Editing a nanobody against an antibiotic biosynthesis monooxygenase

The target is an antibiotic biosynthesis monooxygenase from Pseudomonadota.

Target sequence: MLIILGYVHVEPSVLRQFKDDMKLLANSVRAREGNISYDVAVQDCLAGKLLISERWENQIALSAHLESAETVAFIDRWQNSMKGEILKYDVFNERGLMEL

Starting nanobody, numbered sequentially along the chain: QVQLVETGGGLVQAGGSLRLSCAASGSVSSILAMGWFRQAPGKEREFVATIGLILGKIYYADSVKGRFTISRDNGKNMVYLQMHSLKPEDTAIYYCAALVALGSSDGGLRLYWGQGTQVTVSS

Modelled complex:
Amino acid sequence: MLIILGYVHVEPSVLRQFKDDMKLLANSVRAREGNISYDVAVQDCLAGKLLISERWENQIALSAHLESAETVAFIDRWQNSMKGEILKYDVFNERGLMEL
Amino acid sequence: QVQLVETGGGLVQAGGSLRLSCAASGSVSSILAMGWFRQAPGKEREFVATIGLILGKIYYADSVKGRFTISRDNGKNMVYLQMHSLKPEDTAIYYCAALVALGSSDGGLRLYWGQGTQVTVSS
Repeated sequence: MLIILGYVHVEPSVLRQFKDDMKLLANSVRAREGNISYDVAVQDCLAGKLLISERWENQIALSAHLESAETVAFIDRWQNSMKGEILKYDVFNERGLMEL
Repeated sequence: QVQLVETGGGLVQAGGSLRLSCAASGSVSSILAMGWFRQAPGKEREFVATIGLILGKIYYADSVKGRFTISRDNGKNMVYLQMHSLKPEDTAIYYCAALVALGSSDGGLRLYWGQGTQVTVSS
């Protein structure tokens, strides 16, 4: 399983527009095979900062998302207005918080 | 850094065919996908086609489905757009694009552009 975590910064003046576009992308991504979750939340609206949290079954599913026409279109629209700090983690042995 | 060079544009009659080529150079190991966009005079740039690096997944704009074919050379960073049944509406500058993964600390994706090649379809 893969976890994608991090932050995206945009100019505060475009935060609403960026968030709305991210919400549309997220809705499409959640329907894709191998997406477990895809979440975007405004962390600090004054700083234009959003939290990104994604879970993917495997690298094939993540790569299909990154290569998709929707992802390319999104990057084309926003790449000059956003900065990202996003990392990928390989995770094993998912269990409830209280399980050993 | 990635550099993209398009070739194969030109003048063709309606119903004709052209093949565009795009060569990627520089930091090519980080390329996730390559594709084609086009811009007609007085219009915004529009998506044409993309091909993924590893999975080979292909996407087309509805306006070119069944007429255009995107492909990639195995072992080279070359992408091709075979265009058939060309129409005057296909007249545009065609741009090669590459989606590149930046370093993990930047967490970003970046889209790089070629210089463009002119395709003109006469009626």

However plausible they look, all structures and binding effects here are computed, not measured.

1. The first mutant changes the nanobody's serine 105 to arginine, in CDR3. The starting design has no reliable pose, so the serine's contacts are unknown. Is this a stronger or a weaker candidate? Stronger, the prediction says, and it becomes the current lead. Arg105 makes no consistent contact with the target, so contacts do not explain the gain.

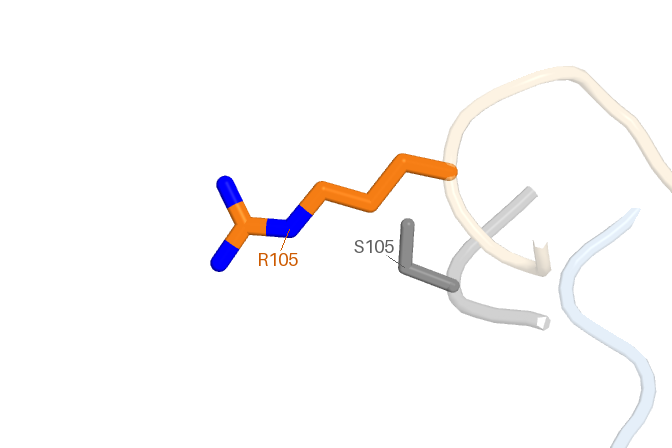
Serine 105 to arginine, with no target residue near enough to draw; close-ups show old side chains gray, new ones orange and target residues blue. These views use one predicted model apiece and draw its polar contacts as dashes; the description keeps to bonds found in a majority of the models.

2. In CDR2, Thr50 grazes the target's Ala69, and Gly52 its Glu67. If we change threonine 50 to tyrosine and glycine 52 to tyrosine, does binding suffer? Yes, predicted binding drops sharply. No reliable pose remains, perhaps because one or both rings lack room.

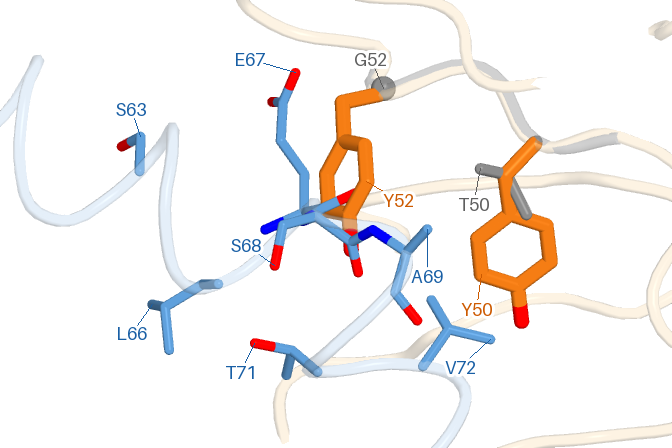
Threonine 50 and glycine 52 to tyrosine, overlaid on the earlier pose near target Glu67, Ser68 and Ala69.

3. Suppose we can afford only mutants predicted to bind better. Does glycine 107 to methionine qualify, where the CDR3 glycine brushes target Gly84? It doesn't; predicted binding goes down and the pose becomes uncertain. Having no side chain may let this position approach the target's strand.

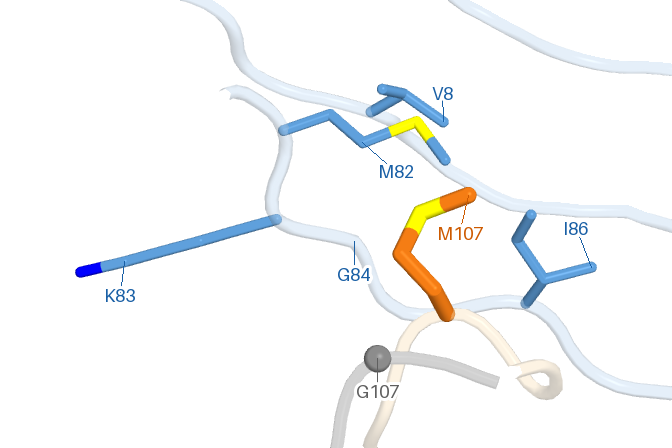
Glycine 107 to methionine, near target Lys83, Gly84 and Ile86.

4. Next come glycine 52 to lysine, beside target Glu67, and leucine 111 to tyrosine. Leu111, in CDR3, rests against target Val72 and Asp76, and its backbone hydrogen-bonds to Gln79. Is the mutant stronger or weaker? Much weaker, by prediction, with no dependable pose. Either larger side chain could be crowding the interface.

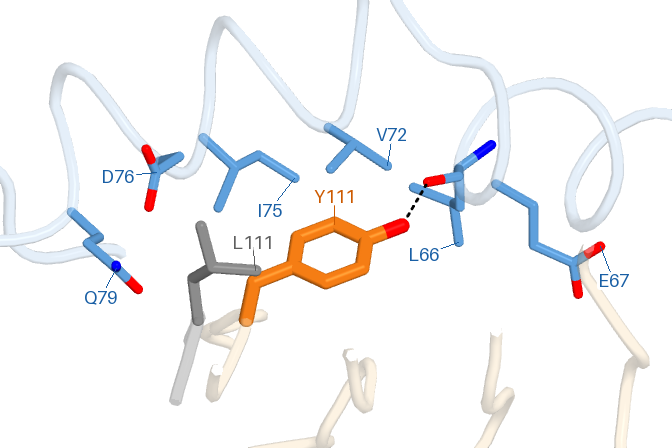
Leucine 111 to tyrosine, near target Val72, Asp76 and Gln79.

5. Ser104, in CDR3, lies against target Leu87. Would serine 104 to proline harm binding? No, predicted binding holds steady, and the current lead stays. Proline keeps the contact, suggesting that the hydroxyl is dispensable and the loop tolerates stiffening here.

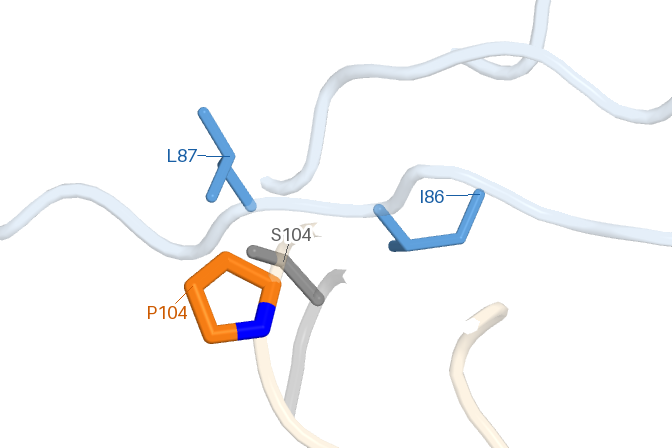
Serine 104 to proline, beside target Ile86 and Leu87.

6. Ile54, in CDR2, hydrogen-bonds through its backbone to target Glu67. Does isoleucine 54 to alanine make the cut as an improvement? It doesn't; predicted binding is flat. The nanobody's Leu55 stops packing against Glu67, but alanine keeps the backbone bond, which probably matters more than the side chain here.

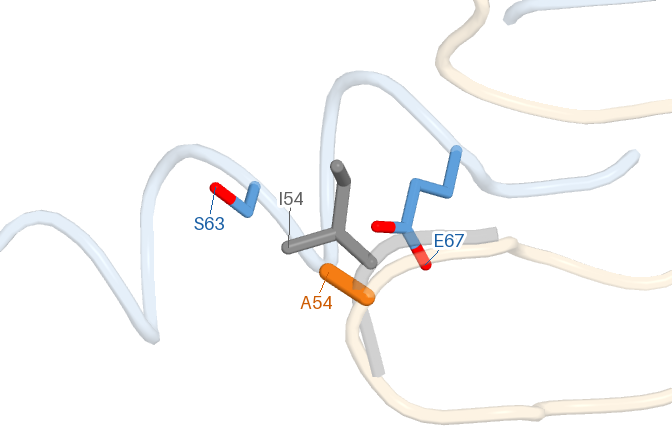
Isoleucine 54 to alanine, beside target Ser63 and Glu67.

7. Leu99, in CDR3, nestles against Val72 and Ile75 on a target helix. Does leucine 99 to isoleucine give a stronger or a weaker candidate? A far weaker one, the prediction suggests, without a settled pose. The two residues are isomers, so shape is the likely issue: isoleucine branches closer to the backbone.

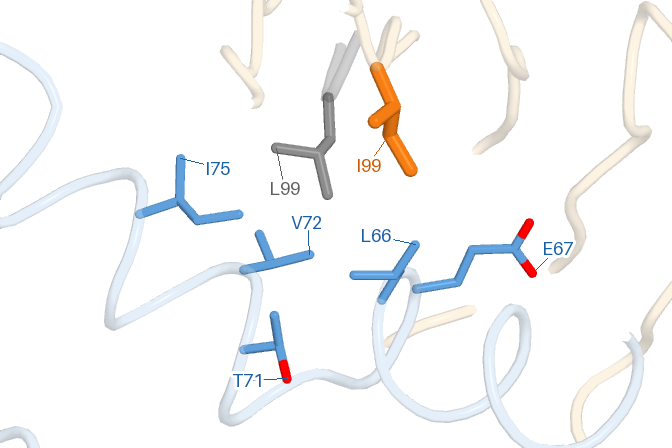
Leucine 99 to isoleucine, near target Thr71, Val72 and Ile75.

8. The same two positions now change together: isoleucine 54 to valine, at the backbone bond to target Glu67, and leucine 99 to valine, against target Val72 and Ile75. Does binding suffer? Yes, severely in the prediction, and the pose is lost. The earlier single edits point toward position 99, where valine branches early just as isoleucine does, though this pair cannot prove it.

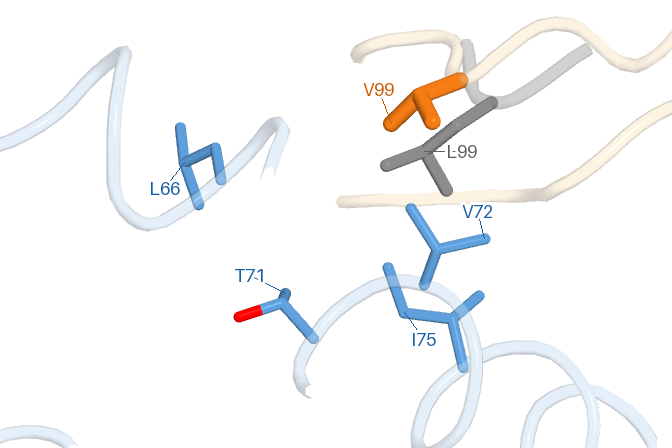
Leucine 99 to valine, near target Thr71, Val72 and Ile75.

9. Gly108, in CDR3, only skims target Gly84. Does glycine 108 to arginine earn a place as a better binder? It doesn't; predicted binding falls steeply, leaving no clear pose. The loop may need glycine's flexibility or its small size.

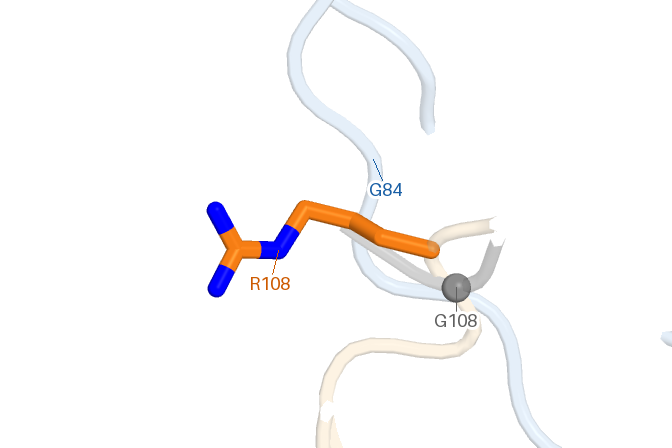
Glycine 108 to arginine, beside target Gly84.

10. Leu111 touches target Val72 and Asp76, with a backbone bond to Gln79. Is the mutant with leucine 111 to alanine stronger or weaker? Much weaker, as modelled, and it has no reliable pose. Alanine could offer the same backbone bond, so the leucine's packing appears to matter.

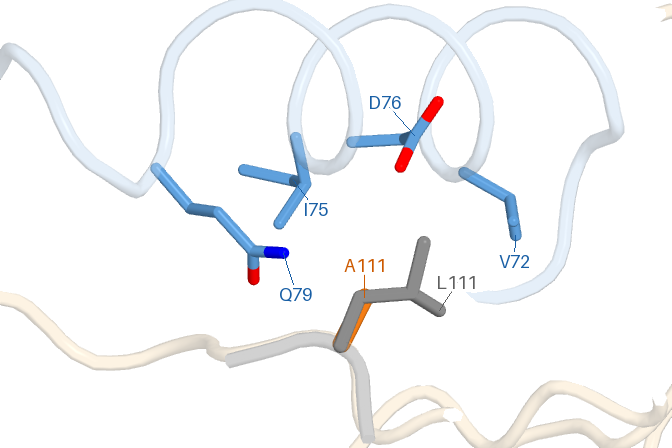
Leucine 111 to alanine, near target Val72, Asp76 and Gln79.

11. Gly52 lightly touches target Glu67, and Gly107 target Gly84. Would glycine 52 to aspartate with glycine 107 to lysine hurt binding? Yes, the predicted loss is large, and the pose is unresolved. Aspartate may repel Glu67, and lysine may crowd the strand; their effects cannot be separated.

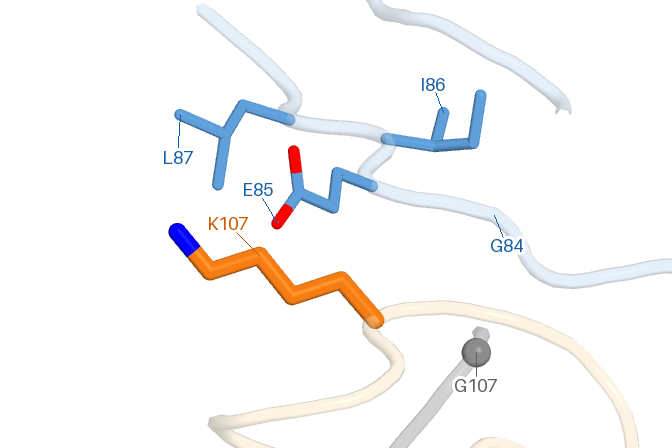
Glycine 107 to lysine, overlaid on the earlier pose near target Gly84, Glu85 and Ile86.

12. If only improvements count, does leucine 111 to asparagine qualify, at the contact with target Val72, Asp76 and Gln79? It doesn't; predicted binding goes far down, with no trustworthy pose. Asparagine is close to leucine in size but polar, which suggests that this spot needs a hydrophobic side chain.

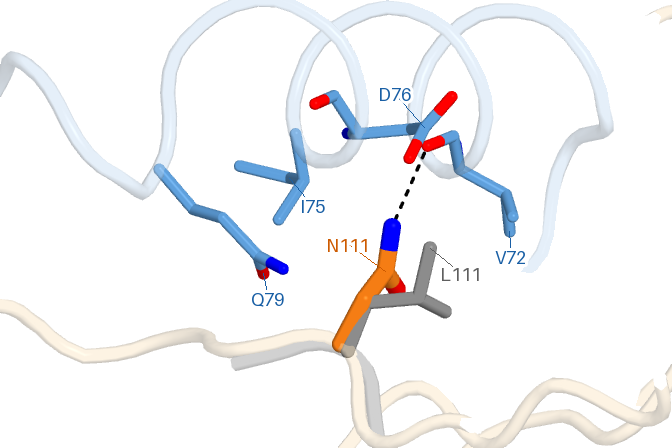
Leucine 111 to asparagine, near target Val72, Asp76 and Gln79.

13. This mutant combines glycine 52 to proline, at the edge of target Glu67, with leucine 111 to isoleucine, against target Val72 and Asp76. Is it stronger or weaker? Weaker, by prediction, and its pose is uncertain. The loss is milder than for the other Leu111 mutants, perhaps because isoleucine stays aliphatic and similar in size, but the proline clouds the comparison.

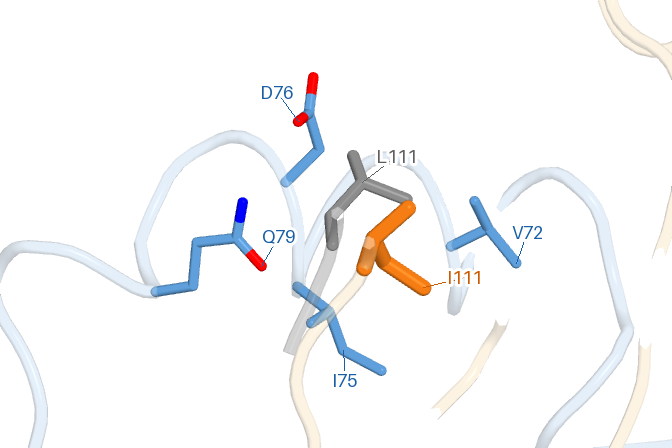
Leucine 111 to isoleucine, near target Val72, Asp76 and Gln79.

14. Leu32, in CDR1, leans on target Leu66, while Gly56, in CDR2, grazes target Glu67. Does binding suffer with leucine 32 to phenylalanine and glycine 56 to lysine? Yes, predicted binding declines, and no firm pose emerges. Both edits add bulk, and either might disturb the fit.

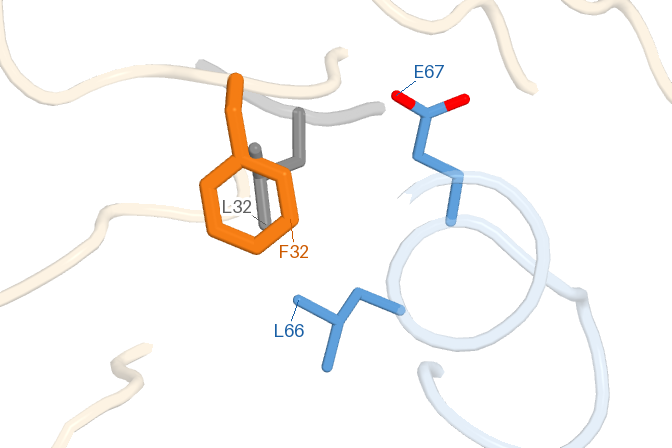
Leucine 32 to phenylalanine, beside target Leu66 and Glu67.

15. In CDR1, Leu32 meets target Leu66, and Ala33 meets target Glu67. Do leucine 32 to isoleucine and alanine 33 to serine qualify as an improvement? They do; predicted binding rises greatly, and this becomes the current lead. Ile32 reaches both Leu66 and Glu67, Ser33 just brushes Glu67 and Val72, and the nanobody's Leu99 loses its packing with Val72. CDR1 may sit better against the helix, though neither edit can take the credit alone.

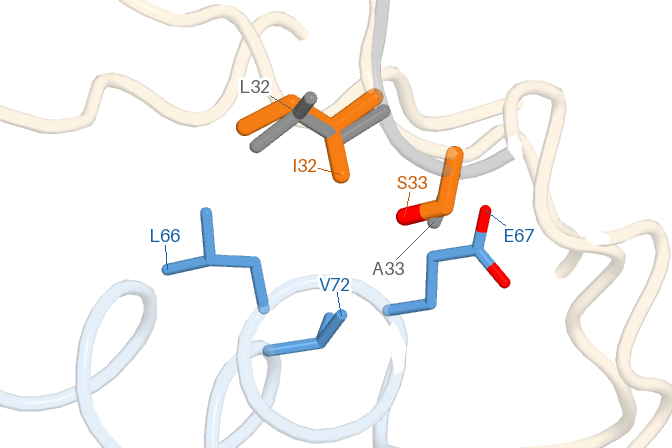
Leucine 32 to isoleucine and alanine 33 to serine, near target Leu66, Glu67 and Val72.

16. Lys57, in CDR2, lies against target Ala64. Does lysine 57 to serine make a stronger or a weaker candidate? Stronger, the prediction says, and the edit joins the current lead. Ser57 packs against target Glu67 and hydrogen-bonds to it through both backbone and side chain. A short hydroxyl donor seems better placed to hold this glutamate than a long, mobile lysine, despite the lysine's favorable charge.

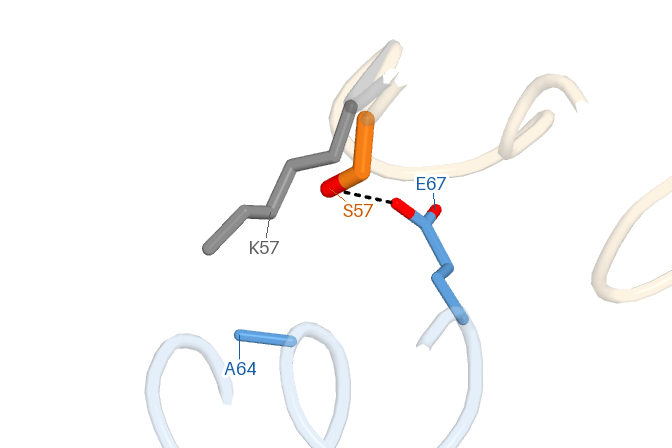
Lysine 57 to serine, beside target Ala64 and Glu67.

17. In CDR2, Gly56 skims target Glu67, and Tyr59 covers target Ser68 and Ala69. Would glycine 56 to arginine and tyrosine 59 to arginine harm binding? Yes, predicted binding falls a long way. Arg56 still only skims Glu67. Arg59 keeps Ala69 and forms a salt bridge with target Glu70, but gives up Ser68, while the nanobody's Ser57 loses its backbone bond to Glu67. The new charge pair apparently cannot repay those losses.

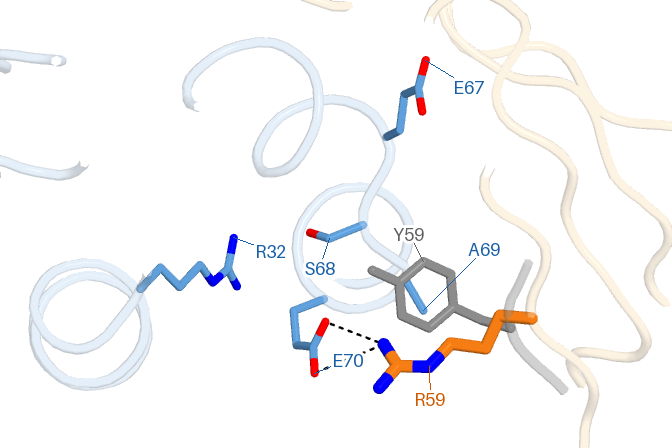
Tyrosine 59 to arginine, near target Ser68, Ala69 and Glu70.

18. Leu55, in CDR2, fits against target Ile60, Ser63, Ala64 and Glu67, with a backbone bond to Glu67. Is leucine 55 to tyrosine worth keeping for better binding? It isn't; predicted binding drops heavily. Tyrosine keeps Ile60, Ser63 and the bond, but no longer packs against Ala64 or Glu67. The nanobody's Ile54 also leaves Ser63, although its Ser33 settles onto Glu67. The ring probably fits this helix face less snugly than leucine.

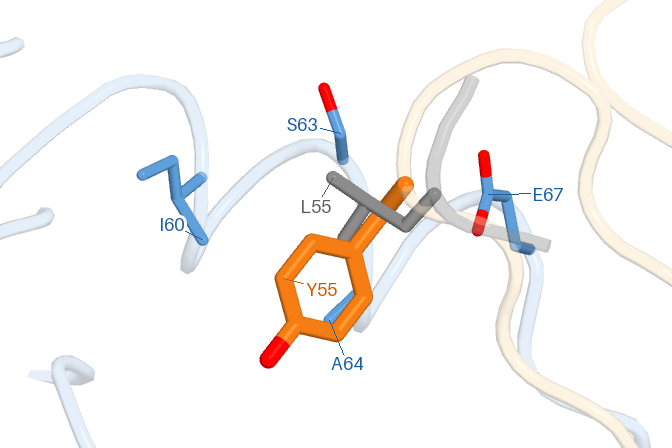
Leucine 55 to tyrosine, near target Ile60, Ser63, Ala64 and Glu67.

19. In the current lead, Leu99 rests on target Ile75. Is the mutant with leucine 99 to phenylalanine stronger or weaker? Weaker, as predicted, even though the ring reaches target Thr71 and Val72 as well as Ile75. The contacts do not explain the loss; as with isoleucine and valine, leucine's particular shape may simply fit better.

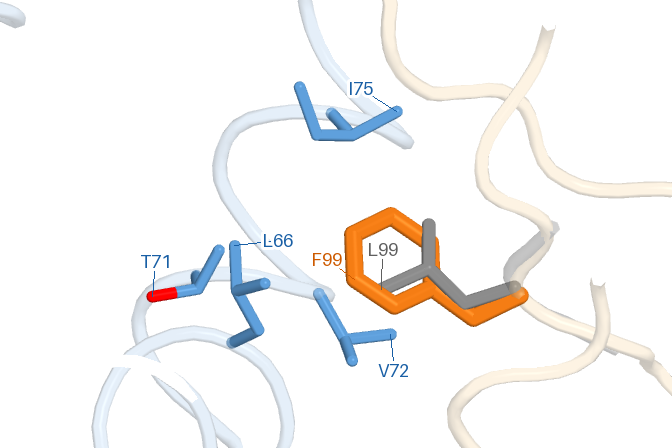
Leucine 99 to phenylalanine, near target Thr71, Val72 and Ile75.

The best design overall is mutant 16, which carries serine 105 to arginine, leucine 32 to isoleucine, alanine 33 to serine and lysine 57 to serine. It has a confidently modelled interface and is predicted to bind far better than the start.

Final nanobody: QVQLVETGGGLVQAGGSLRLSCAASGSVSSIISMGWFRQAPGKEREFVATIGLILGSIYYADSVKGRFTISRDNGKNMVYLQMHSLKPEDTAIYYCAALVALGSRDGGLRLYWGQGTQVTVSS

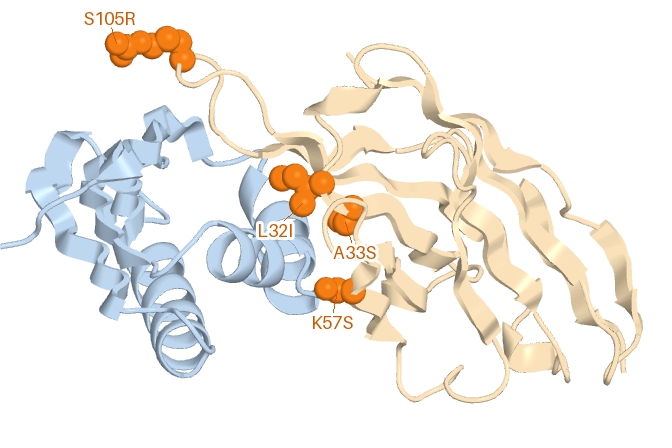
The final complex, with the target pale blue, the nanobody pale orange and side chains that differ from the start as orange spheres.

The predictions favor a binder that surrounds the target's Glu67 with hydrogen bonds, here from the backbones of nanobody residues 53, 54, 55 and 57 and the hydroxyl of Ser57. Around it, they favor the binder's Leu55 against target Ile60, Ser63 and Ala64, its Ile32 (paired with Ser33) against Leu66, and its Tyr59 over Ser68 and Ala69.

The target's Val72, Ile75 and Asp76 call for hydrophobic cover, with leucine preferred at binder positions 99 and 111, supported by Leu109 and the framework's Phe37 and Trp113. Along the target's strand, the final model shows the binder's Gly107 bonded backbone to backbone with Gly84, and its Arg105 in a salt bridge with Glu85. Binder positions 54 and 104 tolerate alanine and proline, respectively.

The predictions argue against replacing the binder's glycines at 107 and 108, and less certainly those at 52 and 56, which change only alongside other edits. They also disfavor rings at 55 and 99, early branching at 99, and small or polar residues at 111. An added contact or salt bridge is no guarantee of better predicted binding.